# Reading a minibinder's interface with a CheW-like domain

The target is a CheW-like domain-containing protein from Spirochaetia. The site consists of short stretches of strand and their neighboring loops, which together offer a nonpolar patch bordered by polar and charged side chains.

Target sequence: MTETQLLCWRIGQQYFGIPLSDCKEVREHARVYDIPESRSYVLGVANLRGEVVTVIDLKKVAGMQDSQSARPELSSCTLVRIKDNEQELAIMVDSLADIMTVEENQMEEPPANFNERQLATSRAVVQTEKGMLIVLAVSEIKKVAD

Starting binder, 94 residues: EEEEEESLESSQKKLEKFLKQLDRIMKRRDRKSVEKAIEEFFPAEFGGSKLSKRAIKFLKSYLRRNFRGADPEELKSIIKVFVKMLVEERKRKQ

Nothing here has been made or tested in a laboratory; every structure and outcome is computed.

The binder meets the site with its third helix, which carries K50, L51, R54, F58 and R65, and its fourth, whose contacts run from E74 to E89. Each candidate alters the running best, initially the starting design, and replacement positions always refer to the binder.

## S to Y at position 77

Is S to Y at position 77 predicted to gain affinity? No, predicted affinity falls. The serine, on helix 4, rests against the target's P36, and so does the tyrosine. The larger ring finds no new partner, though that alone does not explain the loss.

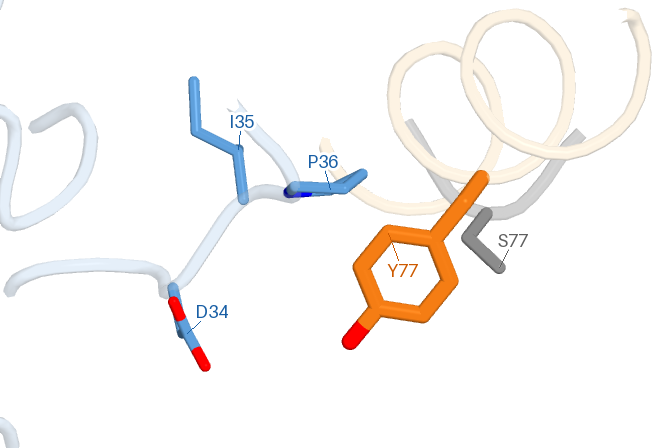
S to Y at position 77 beside target D34, I35 and P36, with the old side chain gray, the new one orange and target residues blue. Throughout, dashed lines are the polar contacts of just the one model drawn; the discussion ignores those that don't recur across predictions.

## V to I at position 87

True or false: with V to I at position 87, modelled binding stays about the same? False; it is far worse. Neither side chain holds a steady target contact from this helix 4 position. Elsewhere, binder I78 gains target I35, while binder K50 loses target G50 and its salt bridge to E51. The effect seems indirect, perhaps a shift in how the helices pack.

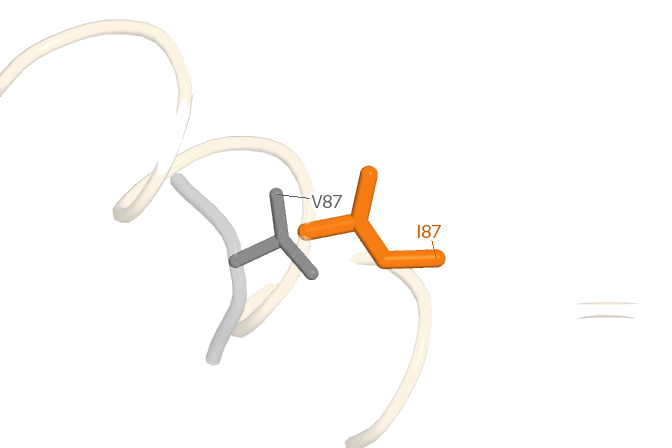
V to I at position 87, with no target residue near enough to draw.

## K to Q at position 50

Does K to Q at position 50 make the binder stickier in the model? No, less sticky. The lysine lies against target G50 and E51, forming a salt bridge with the latter. Glutamine keeps the G50 contact but offers E51 only a neutral hydrogen bond, suggesting that positive charge matters here.

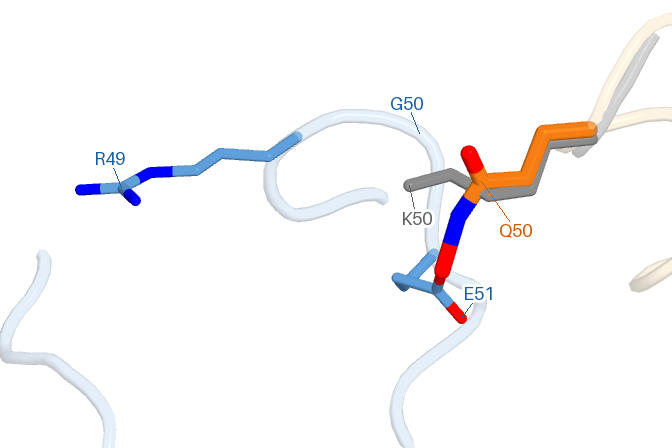
K to Q at position 50 near target R49, G50 and E51.

## L to M at position 51

Would you expect L to M at position 51 to give a better binder than the running best? It is predicted to be poorer. Leucine covers target N47 and G50, whereas methionine here reaches only N47, and neighboring binder K50 loses its hold on G50 and E51. Branched leucine may steady this end of helix 3 better than a flexible chain.

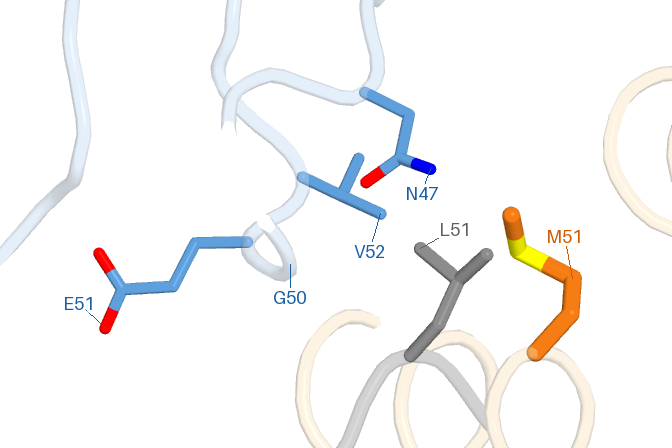
L to M at position 51 among target N47, G50, E51 and V52.

## Y to W at position 62

With Y to W at position 62, is predicted binding tighter or looser? Tighter, and this candidate becomes the running best. From helix 3, tyrosine only grazes target P36. Tryptophan lies against that proline and hydrogen-bonds to its backbone, a double role suited to a broad ring with an NH donor. Binder N66 also gains a hydrogen bond to the backbone of target S38, and binder I78 reaches target I35.

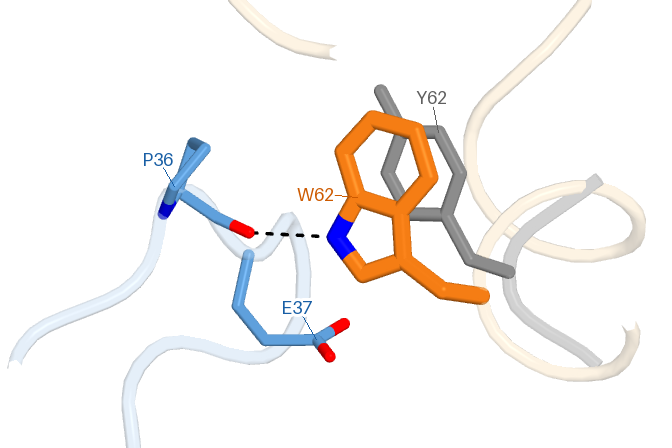
Y to W at position 62 beside target P36 and E37.

## F to M at position 58

Does F to M at position 58 raise computed affinity? No, it drops sharply. Phenylalanine sits on the target's nonpolar I35, V45 and V52. With methionine, no reliable binding arrangement emerges, so the rigid, nonpolar ring probably anchors the interface.

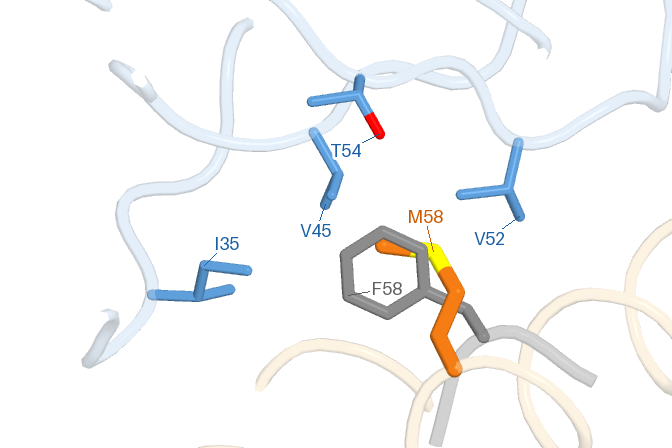
F to M at position 58 with target I35, V45, V52 and T54.

## F to Y at position 58 and V to W at position 81

Suppose I claim that F to Y at position 58, with V to W at position 81, leaves predicted binding level. Is that true? No, it is much worse. The binder docks differently: Y58 meets target I35 and P36, while W81 trades the valine's partners, target Y33 and I35, for I35, V45 and V52. Tryptophan thus occupies the patch F58 held. Crowding is plausible, but so is a cost from the added hydroxyl.

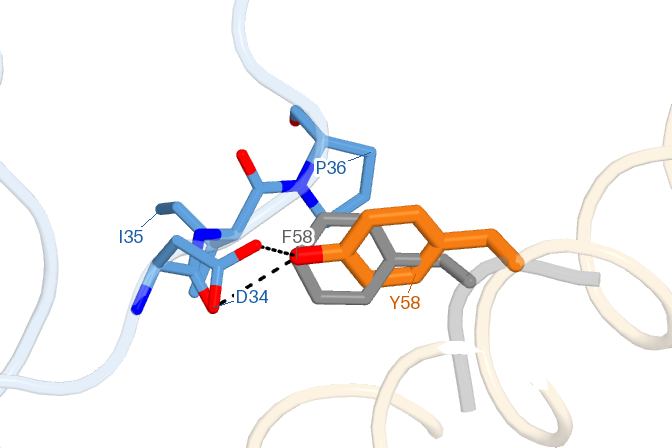
F to Y at position 58 near target D34, I35 and P36, with the old binder laid onto the new pose.

## K to H at position 57 and M to L at position 85

Is the binder predicted to be stickier with K to H at position 57 and M to L at position 85? No, far less sticky. Binder K57 only brushes target E86, and histidine makes no lasting contact. M85 spans target Y33 and N47, but the shorter leucine keeps just Y33. Binder R54, S77 and F82 also lose packing. Methionine's reach may matter, though the two replacements cannot be separated.

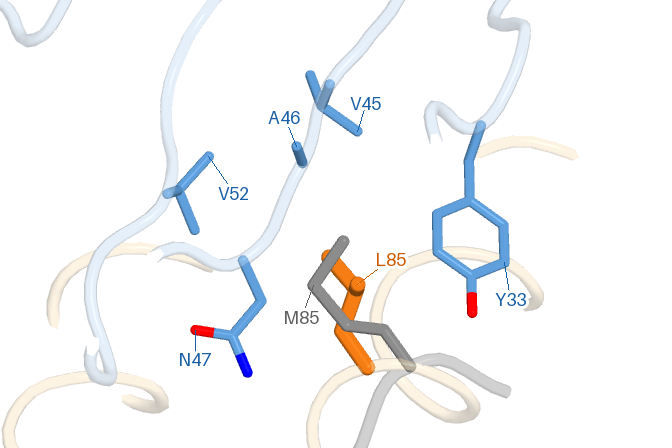
M to L at position 85 with target Y33, V45, A46, N47 and V52.

## W to F at position 62 and E to Y at position 88

Could you tell me whether W to F at position 62, with E to Y at position 88, beats the running best? It is predicted to bind far more poorly, with no dependable placement on the target. Phenylalanine lacks the NH that bonds to target P36. Tyrosine lacks the carboxylate that pairs with target R31 and hydrogen-bonds to Y33. Either loss could be responsible.

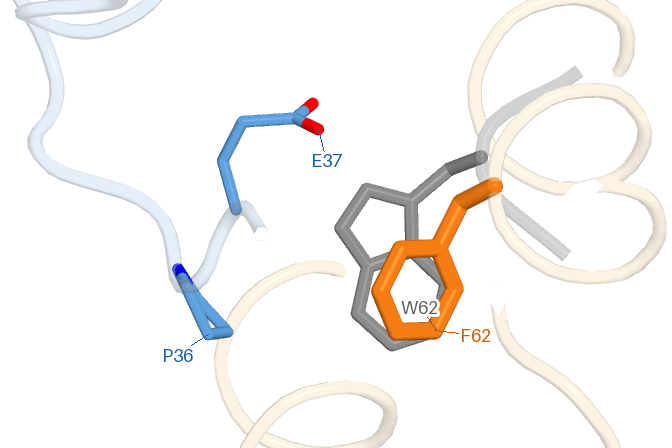
W to F at position 62 near target P36 and E37, with the candidate laid onto the earlier design's pose.

## L to F at position 51 and A to K at position 55

Do L to F at position 51 and A to K at position 55 tighten or loosen modelled binding? They loosen it greatly. Phenylalanine keeps target G50 but loses N47, and lysine, like alanine, merely skims target V52. Binder K50 loses its salt bridge to E51, and binder R54 leaves V52. Extra bulk at either position may unsettle helix 3.

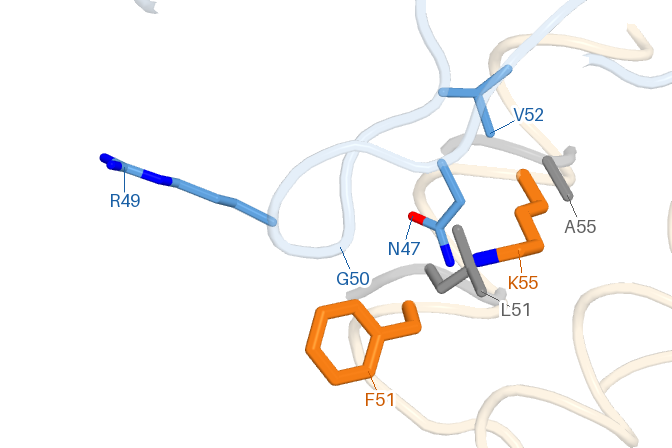
L to F at position 51 and A to K at position 55 near target N47, R49, G50 and V52.

## F to L at position 82 and E to M at position 88

Is affinity expected to improve with F to L at position 82 and E to M at position 88? No, the prediction is a steep decline, and the binder settles in another pose. F82 covers target V45 and V52, whereas leucine meets I35. Methionine gives up the glutamate's bonds to target R31 and Y33. Nonpolar and polar contacts change together, so neither takes the blame alone.

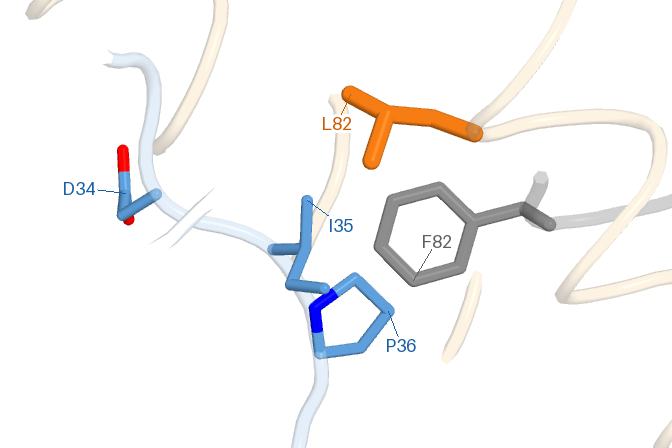
F to L at position 82 near target D34, I35 and P36, with the old binder laid onto the new pose.

## R to Q at position 65

True or false: R to Q at position 65 matches the running best in predicted binding? False; it is far weaker. Arginine forms a salt bridge with target E37 and lies against R39 despite their like charges. Glutamine holds neither, and the hydrogen bonds from binder W62 to P36 and N66 to S38 vanish too. The long, positive side chain appears to secure this whole target loop.

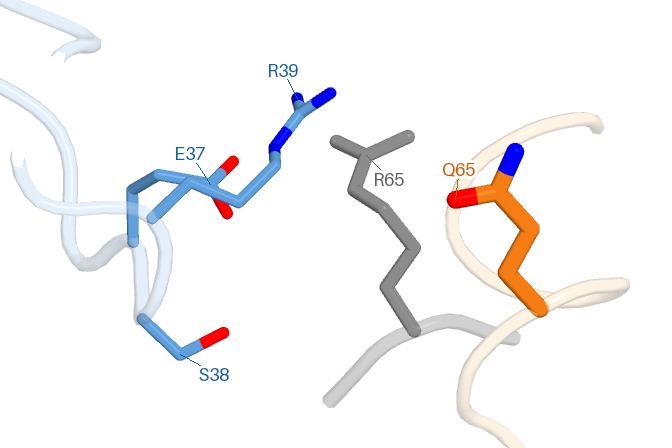
R to Q at position 65 beside target E37, S38 and R39.

## E to K at position 89

Does E to K at position 89 make the modelled binder stickier? No, much less sticky. Glutamate hydrogen-bonds to target N47. Lysine instead forms a salt bridge and a backbone hydrogen bond with target E37, in a different pose. Attractive new contacts need not compensate for losing the original arrangement.

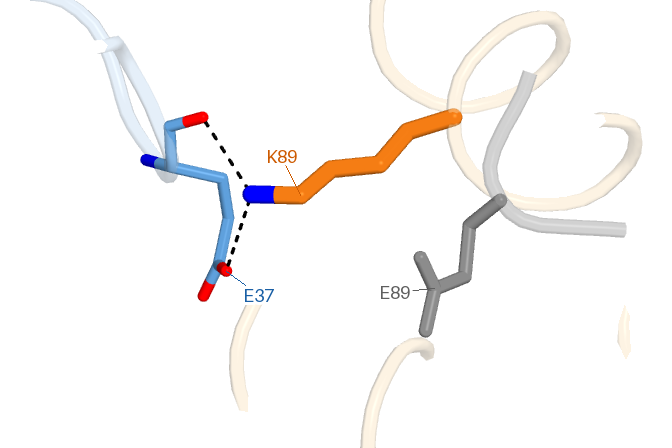
E to K at position 89 with target E37, the old binder laid onto the new pose.

## L to M at position 51 and K to Q at position 84

Is the candidate with L to M at position 51 and K to Q at position 84 the better binder? No, it is predicted to be far poorer. This time methionine keeps target N47 and G50, and glutamine keeps target Y33 while removing a positive charge near R31, so the local contacts explain little. Elsewhere, binder R54 shifts its packing from target E51 to target E88, binder F58 loses V52, and binder S77 loses P36.

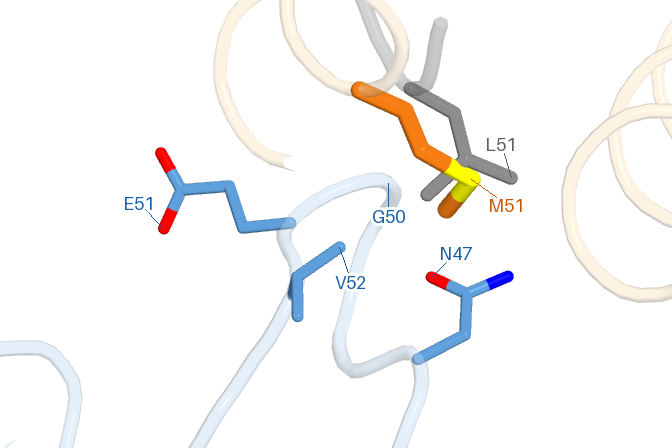
L to M at position 51 with target N47, G50, E51 and V52.

## R to Y at position 65 and M to Q at position 85

Is predicted binding tighter or looser after R to Y at position 65 and M to Q at position 85? Much looser, and no trustworthy pose is found. Tyrosine cannot form a salt bridge with target E37, and glutamine puts a polar group where methionine covers target Y33 and N47. Losing the arginine is costly even alone, so glutamine's share is unknown.

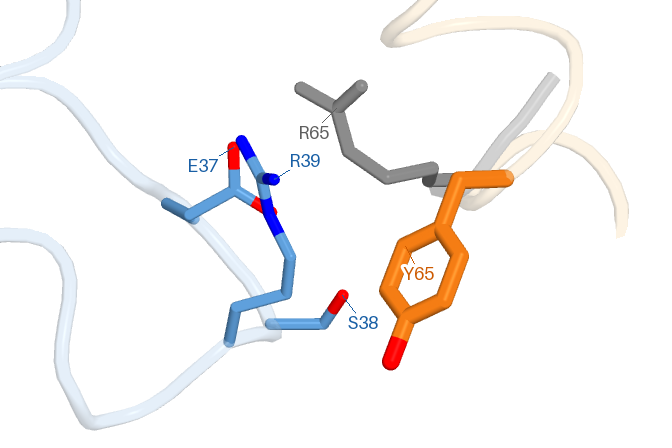
R to Y at position 65 near target E37, S38 and R39, with the candidate laid onto the earlier design's pose.

## E to Y at position 89

Does E to Y at position 89 bring a predicted gain in affinity? No, a large loss. Tyrosine makes only glancing contact with target N47, without the glutamate's hydrogen bond, and binder F82 slips off target V45. A hydroxyl on a bulky ring seems a poor substitute for the carboxylate.

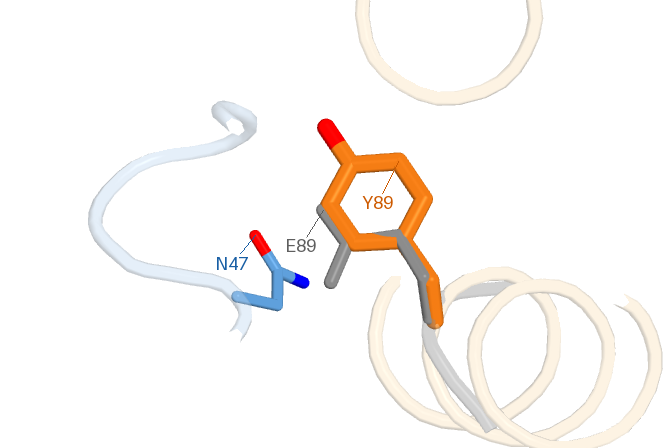
E to Y at position 89 beside target N47.

## S to K at position 77 and V to A at position 81

If I say that S to K at position 77, with V to A at position 81, leaves computed binding unchanged, is that true? No, it improves, and this candidate becomes the running best. Lysine keeps the contact with target P36. Valine presses on target Y33 and I35, while alanine only skims them and D34. Binder M85 now reaches target V45, and binder E88 packs against Y33. The smaller residue may let helix 4 settle closer, although neither replacement is tried alone.

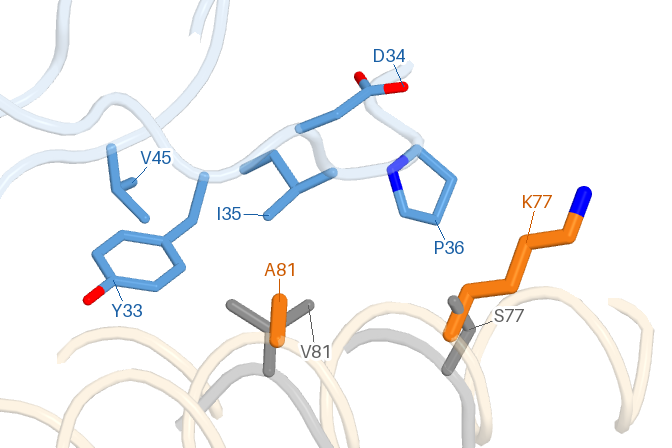
S to K at position 77 and V to A at position 81 with target Y33, D34, I35, P36 and V45.

## E to L at position 89

Is E to L at position 89 expected to make the binder stickier? No, the model finds it far less sticky. Leucine cannot hydrogen-bond to target N47 and finds no steady partner. Binder E88 loses its packing against Y33, though binder K77 gains a salt bridge with target D34. All three replacements at position 89 lose the N47 bond, which suggests that it matters.

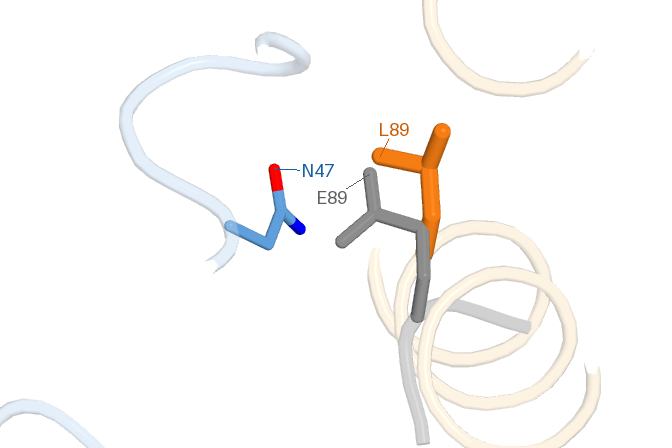
E to L at position 89 beside target N47.

## The final design and what the target wants

The overall best carries Y to W at position 62, S to K at position 77 and V to A at position 81. It is predicted to bind far better than the start, with a confidently modelled interface.

Final sequence: EEEEEESLESSQKKLEKFLKQLDRIMKRRDRKSVEKAIEEFFPAEFGGSKLSKRAIKFLKSWLRRNFRGADPEELKKIIKAFVKMLVEERKRKQ

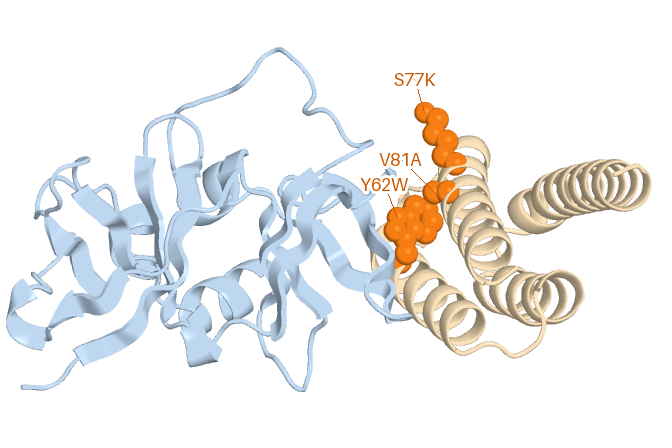
The final complex, with the target pale blue, the binder pale orange and side chains that differ from the start as orange spheres.

The predictions favor a nonpolar center, with binder F58 over target I35, V45 and V52, supported by I78, F82 and M85. Around it they favor specific polar partners: positive K50 and R54 for target E51, tryptophan at position 62 for the P36 backbone, R65 for E37, N66 for S38, E88 for R31 and Y33, and E89 for N47. Leucine is preferred at position 51, and lysine at 77 together with alanine at 81. The evidence is firmest where single replacements were tried, at positions 50, 51, 58, 62, 65 and 89.

They argue against removing the charges at 50, 65 or 89, giving up the ring at 58, or placing tyrosine at 77, and less conclusively against bulk at 81. Even V87, which makes no steady contact with the target, is best left alone in these models.